The antibody Fv studied here covers a patch of helices and connecting loops on a lysozyme from Pseudomonadota bacteria. Its heavy chain lies over a stretch near the start of the target sequence, and its light chain reaches a helix farther along. All structures and changes in binding are computed predictions, not measurements.

Target sequence: MAERSVLRNIHINLTRNQFSALVSFTFNVGGAALQRSTLRMKINNHEHSRVSSEFMRWIYGGGHKLPGLIRRRHAEALLYSQDG

Starting design: VH: DVQLQESGPSLVKPSQTLSLTCSVTGDSGVTYTYSWIRKFPGNRLEYMGFVRGSFYEGYNPSLKSRISITRDTSKNQYYLDLNSVTTEDTATYYCANNSGEYWGQGTLVTVSA VL: DIVLTQSPATLSVTPGNSVSLSCRASQSVGNDLHWYQQKSHESPRLLIKYVSNSVSGIPSRFSGSGSGTDFTLSINSVETEDFGMYFCQQTFSEPWTFGGGTKLEIK

Computed backbone of the complex, before any changes:
Amino acid sequence: MAERSVLRNIHINLTRNQFSALVSFTFNVGGAALQRSTLRMKINNHEHSRVSSEFMRWIYGGGHKLPGLIRRRHAEALLYSQDG
Amino acid sequence: DVQLQESGPSLVKPSQTLSLTCSVTGDSGVTYTYSWIRKFPGNRLEYMGFVRGSFYEGYNPSLKSRISITRDTSKNQYYLDLNSVTTEDTATYYCANNSGEYWGQGTLVTVSA
Amino acid sequence: DIVLTQSPATLSVTPGNSVSLSCRASQSVGNDLHWYQQKSHESPRLLIKYVSNSVSGIPSRFSGSGSGTDFTLSINSVETEDFGMYFCQQTFSEPWTFGGGTKLEIK
């Protein structure tokens, strides 16, 4: 379950939008990927300004950049950065 | 500045429930999440757990179903209940934020007949 | 559970000398390794987070290094206020665990 995985792996309080963005990410890539990610480390260290670029590292499938993943990560990064 | 303070009894009899309170001041935006840690005689630290939202608990499996951590957001307090205590539960109990930047002063709880 | 083994258990040092404290994990913890100091009758104090990141208010003589399973806390030019217990902690996998500690004492 993506929500439980986010709550387990992220140790700071998140806004509703930040939580939703991470749930979308985790649903797509899996909890194990979230756990080992630099994205998780930066969020837990309050480095919110670095989060957008960390999302954009997760755009590959089969060794290729996938346009669908690029769009999804960009939308997740935008949602994470919005107020609320 | 965030400040934490543990409160509760210093002596608990075996088989009873140990109940402690962590009072948090200075976190008006509710920036942090909070957890309980205990230090046994002999300097061994044990992470006990935290709660986040109404459906996730990050409890140490060694404490299994004996532990309950709850929160009162109106008072900005976190509560630890540890059931069925034994002398092995004698320790100094701390609350801290999950990233470890802020700690309470600790409260020694002795479990003794 | 991930076991963190700290060595040595006790380290005696003359103030002014530099020391290194070891923490080894039973399996990789990535970069989720943190260092605490605890003096007698005080609460733990966070010194270094995520292996090597500085913490506000901590003297620059404290530094951390390592990766994966092997980690080191270095104290450059130990001061008398530095004597006490030092613990490593991993927050990679639940349950979060602490090492057994290293006691730093005056020689």

Numbering runs sequentially along each chain, without an antibody scheme. Binder residues are marked heavy or light, and all others belong to the target.

Is heavy Tyr56Asp predicted to weaken or strengthen the starting design's grip on the target?

Result: It is predicted to strengthen it. In CDR-H2, the tyrosine lies against target Leu7 and Arg8, whereas the aspartate forms a salt bridge with Arg4. This pairing of opposite charges plausibly helps, although the binder also repositions, and heavy Val30 gains a backbone hydrogen bond with Leu14. The candidate becomes the best design so far.

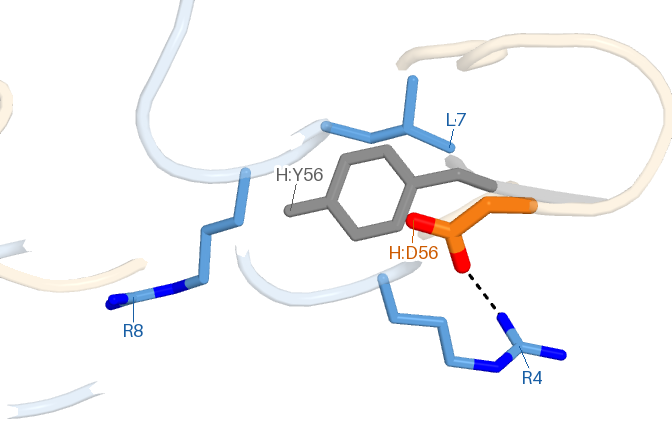
Heavy Tyr56Asp is shown with the old side chain in gray, the new one in orange and target Arg4, Leu7 and Arg8 in blue. Each close-up shows one of several predicted models, with close polar atoms joined by dashes; the discussion ignores those that don't recur across predictions.

Should the candidate with heavy Tyr34Phe, heavy Asn98Phe and light Phe92Ile bind worse than the best design so far?

Result: Yes, it is expected to bind worse, and it is set aside. Without its hydroxyl, heavy 34 loses a faint contact with target Asn13. Heavy 98 still meets His11, and light 92 remains marginal. Elsewhere, heavy Phe55 leaves Leu7. These small losses may add up, but no single replacement can be blamed.

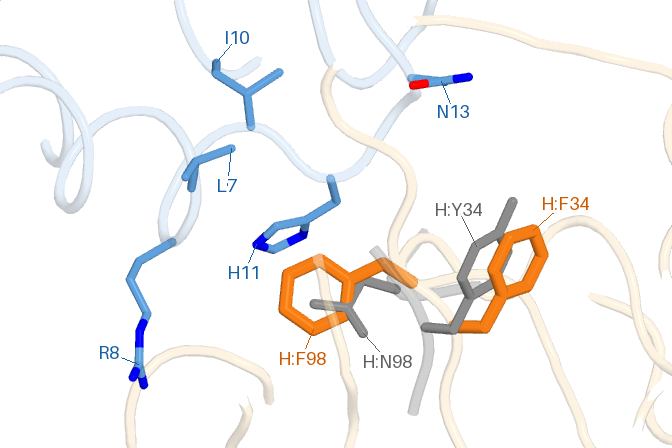
Heavy Asn98Phe and Tyr34Phe appear with target residues including His11 and Asn13.

Does the candidate with heavy Gly29Asn, Thr31Tyr and Asp56Gln outperform the best design so far in predicted binding?

Result: No, it underperforms. Heavy Thr31, in CDR-H1, nestles among target Leu7, Leu14 and Phe19 while hydrogen bonding to the backbone of Ile12 and Leu14. Tyrosine reaches Arg16 and Phe19 but gives up much of that network, probably because it is too large for the niche. Glutamine at heavy 56 also forfeits the Arg4 salt bridge.

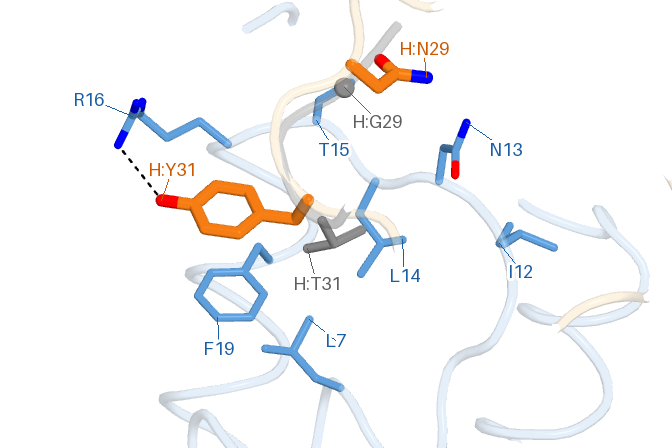
Heavy Thr31Tyr and Gly29Asn are drawn with target Leu7, Ile12 through Arg16, and Phe19.

Would you expect heavy Tyr32Trp, heavy Asp56Trp and light Glu94Asp to loosen the binder's hold?

Result: No, they tighten the modelled hold, and all three are carried forward. Heavy Trp56 trades the salt bridge for contact across target Arg4, Leu7 and Arg8, where a broad ring can cover both leucine and the long arginine side chains. Light Asp94 forms a salt bridge with Arg8, which the glutamate only grazes, and the backbone of heavy Trp32 hydrogen bonds to Asn13. Any of these could contribute.

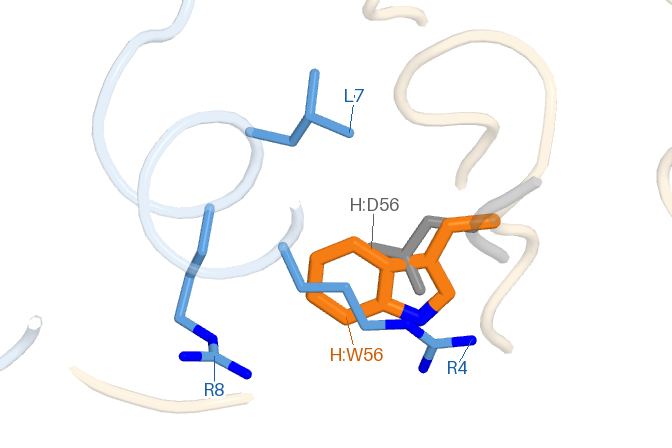
Heavy Asp56Trp is shown with target Arg4, Leu7 and Arg8.

In which direction is light Trp96Phe predicted to shift affinity?

Result: Downward; affinity likely drops relative to the best design so far. The tryptophan in CDR-L3 rests against target His11, while phenylalanine only brushes His11 and Arg8. Because this replacement comes alone, it suggests that aromatic character is not enough here and that the reach of the larger ring matters.

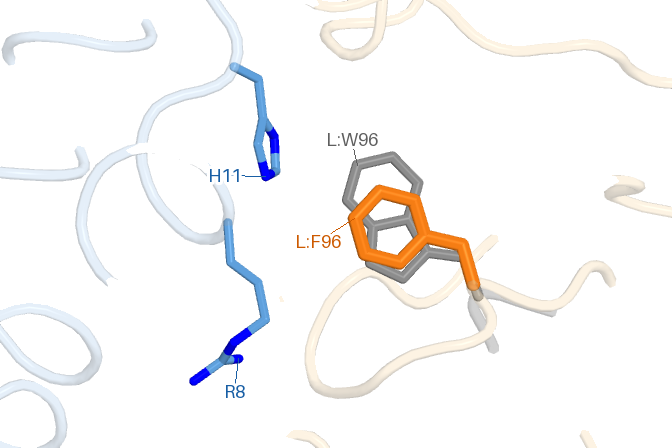
Light Trp96Phe appears with target Arg8 and His11.

Briefly, what do heavy Ser28Gly, light Asp32Thr and light Tyr50Ile do to predicted binding?

Result: They impair it greatly. In the best design so far, light Asp32 forms a salt bridge with target Arg40, light Tyr50 lies against Met41 and hydrogen bonds to Asn44, and the heavy Ser28 backbone bonds to Asn13. Removing the charge and the phenol ring could undo the light chain's attachment, but the candidate cannot be placed reliably, so its contacts are unknown.

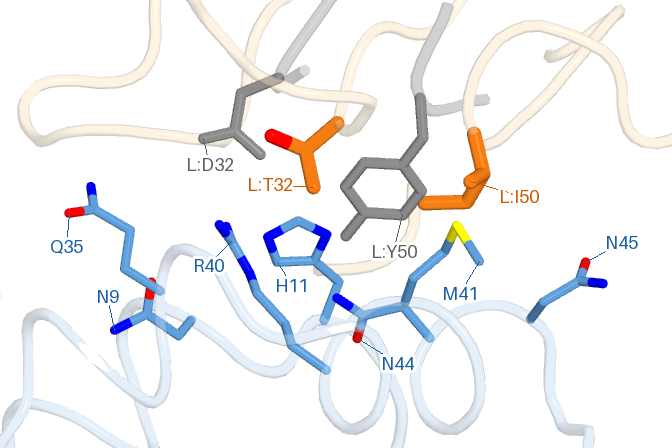
Light Tyr50Ile and Asp32Thr are drawn with target residues including Arg40, Met41 and Asn44.

Do heavy Asp27Glu, heavy Val30Gly and light Asn31Tyr weaken or strengthen the predicted grip?

Result: They weaken it sharply, and no dependable complex emerges. Before the change, heavy Val30 uses its backbone to hydrogen bond with target Asn13 and Leu14 and also touches Arg16. Heavy Asp27 meets Asn13, while light Asn31 has no lasting partner. Glycine may leave CDR-H1 too flexible to hold its backbone in register, though the other replacements could also do harm.

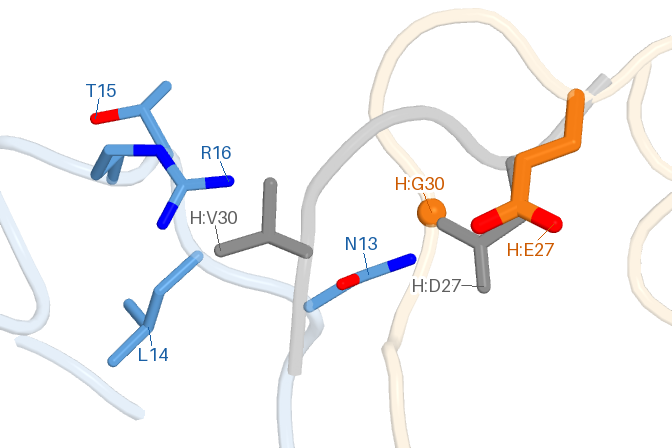
Heavy Val30Gly and Asp27Glu are overlaid on the earlier design's pose, with target Asn13 through Arg16.

Should the candidate with heavy Ser28Pro, heavy Asn98Ser and light Tyr50Leu bind worse than the best design so far?

Result: Yes, it is predicted to bind far worse. Its position on the target is uncertain, so only the former contacts offer clues. Proline constrains a backbone that had bonded to target Asn13, serine shortens a side chain that had met His11, and leucine cannot reproduce the tyrosine's hydrogen bond to Asn44.

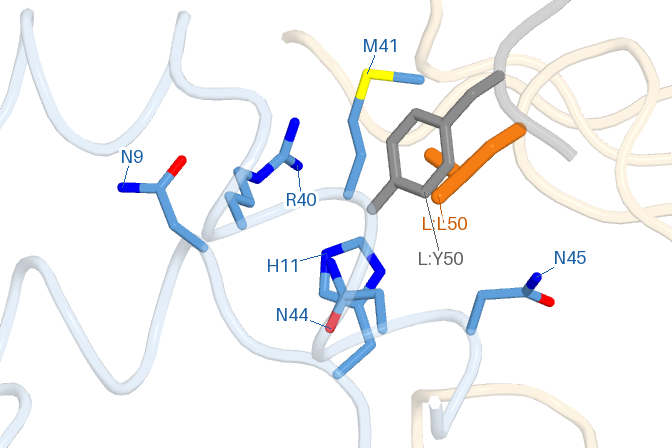
Light Tyr50Leu is shown with target residues including Met41, Asn44 and Asn45.

Does the heavy Glu101His candidate outperform the best design so far in computed binding?

Result: No, they perform alike, and the candidate is not adopted. The glutamate in CDR-H3 hydrogen bonds to target His46. Histidine bonds to Asn45 instead and lies against both residues. Meanwhile, light Lys49 loses its bond to the Asn44 backbone and light Phe92 parts from Gln35, so gains and losses may cancel.

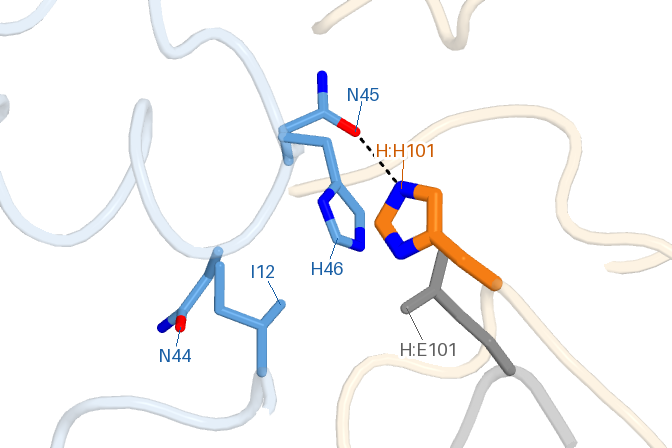
Heavy Glu101His appears with target Ile12, Asn44, Asn45 and His46.

Would you expect heavy Gly29Leu, Val30Gly and Thr33Pro to loosen the binder's hold?

Result: Yes, the predicted hold is much looser, with no trustworthy binding arrangement. All three fall in CDR-H1, which follows the target loop from His11 to Leu14. Proline removes the hydroxyl that bonds to the His11 backbone, glycine removes the side chain beside Arg16, and leucine adds bulk near Asn13. Together they probably disturb the match between the loops.

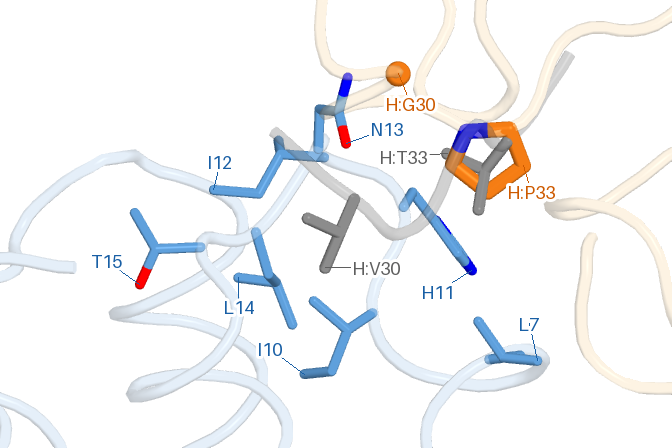
Heavy Thr33Pro and Val30Gly are superimposed on the earlier design's pose, with target Leu7 and Ile10 through Thr15.

In which direction is heavy Trp56Tyr predicted to shift affinity?

Result: Downward; affinity likely drops, so the tryptophan stays. It spans target Arg4, Leu7 and Arg8, whereas tyrosine finds no stable contact in this setting, and neighboring heavy Phe55 loses Leu7 as well. This lone replacement supports the idea that the broader ring suits this face of the helix better.

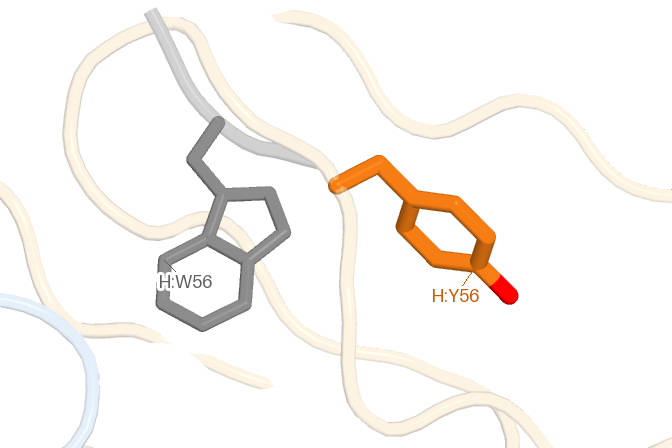
Heavy Trp56Tyr is shown with the old binder laid onto the new pose and no target residue near enough to draw.

Briefly, what do heavy Asp27Ile, light Lys49Thr and light Tyr50Val do to predicted binding?

Result: They impair it severely. Light Lys49, a framework residue, normally hydrogen bonds to the target Asn44 backbone and touches Asn45, while light Tyr50 covers Met41 and Asn44. Short, branched side chains probably cannot span that gap. Isoleucine at heavy 27 also puts a nonpolar group where aspartate meets Asn13. The new complex is too uncertain to check either idea.

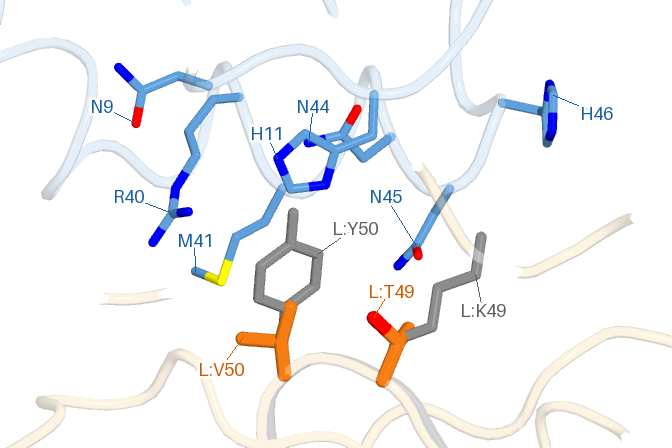
Light Tyr50Val and Lys49Thr are overlaid on the earlier design's pose, with target residues including Met41, Asn44 and Asn45.

Do heavy Thr33Phe, Asn98Gly and Glu101His weaken or strengthen the predicted grip?

Result: They strengthen it, and this candidate becomes the best design so far. Heavy Phe33 leans on target His11, replacing the threonine's hydrogen bond to its backbone, while heavy Gly98 largely withdraws from that histidine, perhaps leaving room for the ring. Heavy His101 again engages Asn45 and His46. Heavy Arg52 also escapes a close approach to the like charge of Arg8. Since heavy Glu101His alone makes little difference, the gain probably requires at least one of its companions.

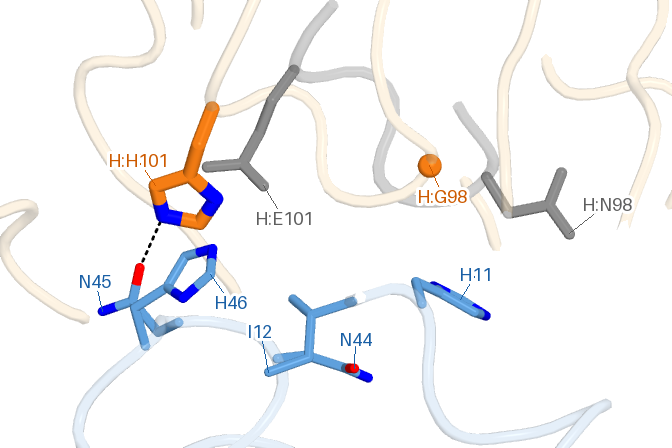
Heavy Glu101His and Asn98Gly are drawn with target His11, Ile12 and Asn44 through His46.

Should the candidate with heavy Phe33Asn, heavy Gly98Glu and light Lys49His bind worse than the best design so far?

Result: Yes, it is expected to bind far worse. Heavy Asn33 hydrogen bonds to the backbone of target Leu7 and Ile10, and heavy Glu98 takes over the contact with His11. Light His49 only skims Asn44 and Asn45, and heavy His101 loses Asn45. The new polar contacts apparently cannot repay the loss of the aromatic ring and the thinner coverage around Asn45.

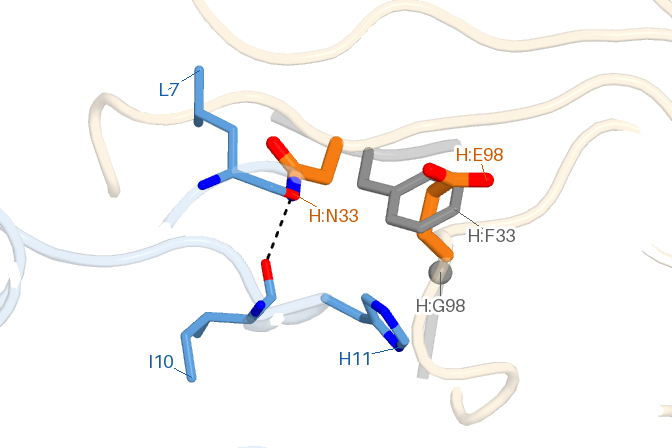
Heavy Phe33Asn and Gly98Glu appear with target Leu7, Ile10 and His11.

Does the candidate with heavy Tyr34Trp, heavy Gly98Leu and light Asp32Asn outperform the best design so far in predicted binding?

Result: No, it underperforms by a wide margin. Asparagine at light 32 resembles aspartate in shape but lacks the charge for a salt bridge with target Arg40. Heavy Leu98 meets His11, and heavy Trp34 finds no consistent partner. The binder settles differently, breaking the heavy Val30 bond with Leu14. Both the lost charge and the added bulk are plausible causes.

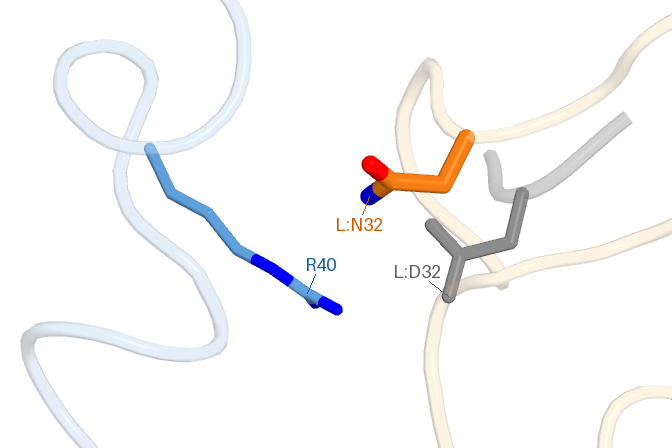
Light Asp32Asn is shown with target Arg40.

Would you expect heavy Ser54Gly to loosen the binder's hold?

Result: No, the modelled hold is essentially unchanged, and the serine stays. Neither residue makes sustained contact with the target, which probably explains why this CDR-H2 position tolerates the change.

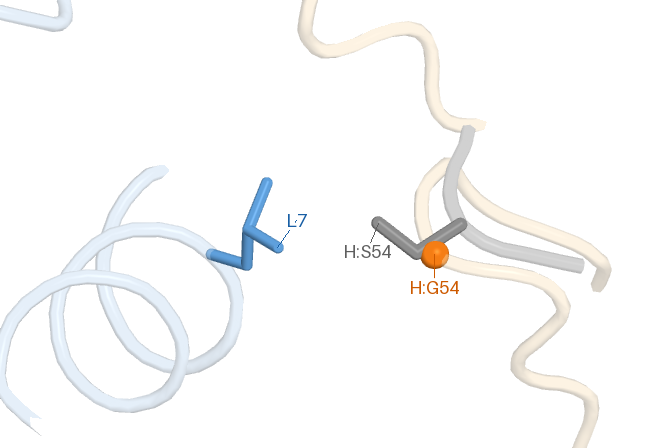
Heavy Ser54Gly is drawn with target Leu7.

In which direction are heavy Gly29Asp, heavy Tyr102Ser and light Tyr50Glu predicted to shift affinity?

Result: Downward; affinity likely drops steeply. Heavy Gly29 and Tyr102 make only glancing contacts, but light Tyr50 spreads over target Arg40, Met41 and Asn44. Glutamate might seem a natural partner for the arginine, yet it lacks the ring's flat surface. That explanation remains tentative, because the replacements come together and yield no reliable complex.

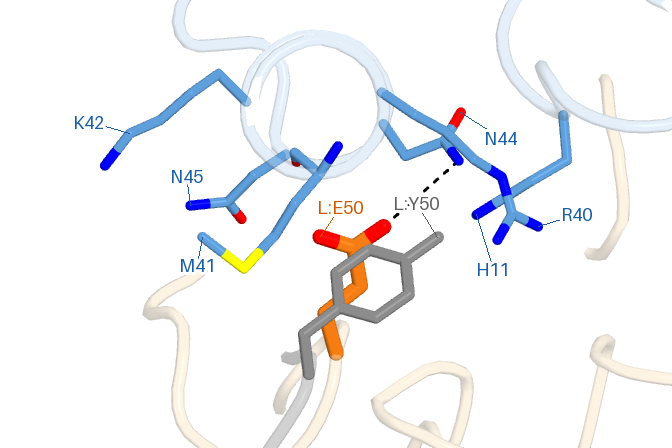
Light Tyr50Glu appears with target residues including Arg40, Met41 and Asn44.

Briefly, what do heavy Trp32Ser, heavy Trp56Gln and light Tyr50Ile do to predicted binding?

Result: They impair it greatly. Aromatic rings vanish from beside target Asn13, from Leu7 and Arg8, and from the helix carrying Met41, respectively. The candidate's placement is unresolved, but losing so much contact surface across the site is a likely cause.

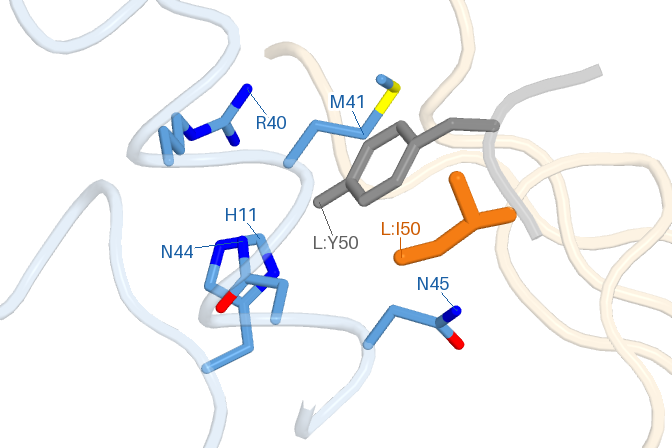
Light Tyr50Ile is shown with target His11, Arg40, Met41, Asn44 and Asn45.

The best design overall carries heavy Tyr32Trp, Thr33Phe, Tyr56Trp, Asn98Gly and Glu101His, together with light Glu94Asp. It is predicted to bind far better than the starting design, and its interface is modelled with confidence.

Final design: VH: DVQLQESGPSLVKPSQTLSLTCSVTGDSGVTWFYSWIRKFPGNRLEYMGFVRGSFWEGYNPSLKSRISITRDTSKNQYYLDLNSVTTEDTATYYCANGSGHYWGQGTLVTVSA VL: DIVLTQSPATLSVTPGNSVSLSCRASQSVGNDLHWYQQKSHESPRLLIKYVSNSVSGIPSRFSGSGSGTDFTLSINSVETEDFGMYFCQQTFSDPWTFGGGTKLEIK

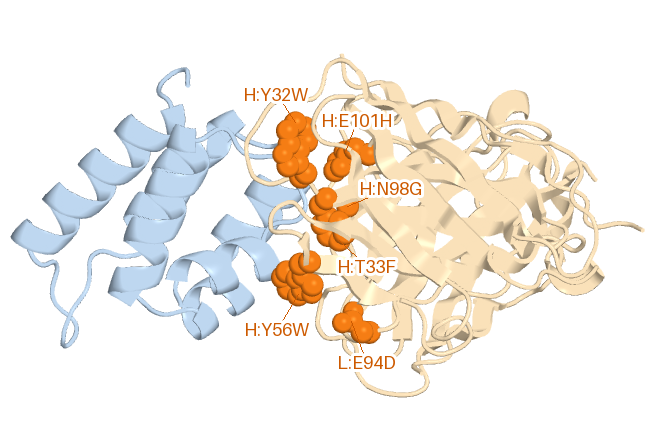
The whole final complex shows the target in pale blue, the binder in pale orange and side chains that differ from the start as orange spheres.

Along the target loop from His11 to Leu14, the predictions favor backbone hydrogen bonding, supplied by compact heavy Val30 and Thr31 and by heavy Ser99, with heavy Asp27 and Trp32 beside Asn13. Around His11 they favor aromatic rings: light Trp96, and heavy Phe33 in combination with Gly98. On the helix bearing Arg4, Leu7 and Arg8, heavy 56 fares better with either an acid or a tryptophan than with tyrosine, and the preferred combination joins heavy Trp56 with light Asp94.

From Arg40 to Asn45, the predictions favor keeping a negative charge at light 32, a long lysine at light 49 and a tyrosine at light 50. Every candidate that replaces that tyrosine fares far worse, although all three positions change only alongside others. The predictions argue against shrinking light Trp96 to phenylalanine and, less directly, against glycine at heavy 30, bulk at heavy 31, proline in CDR-H1 and large side chains at heavy 98.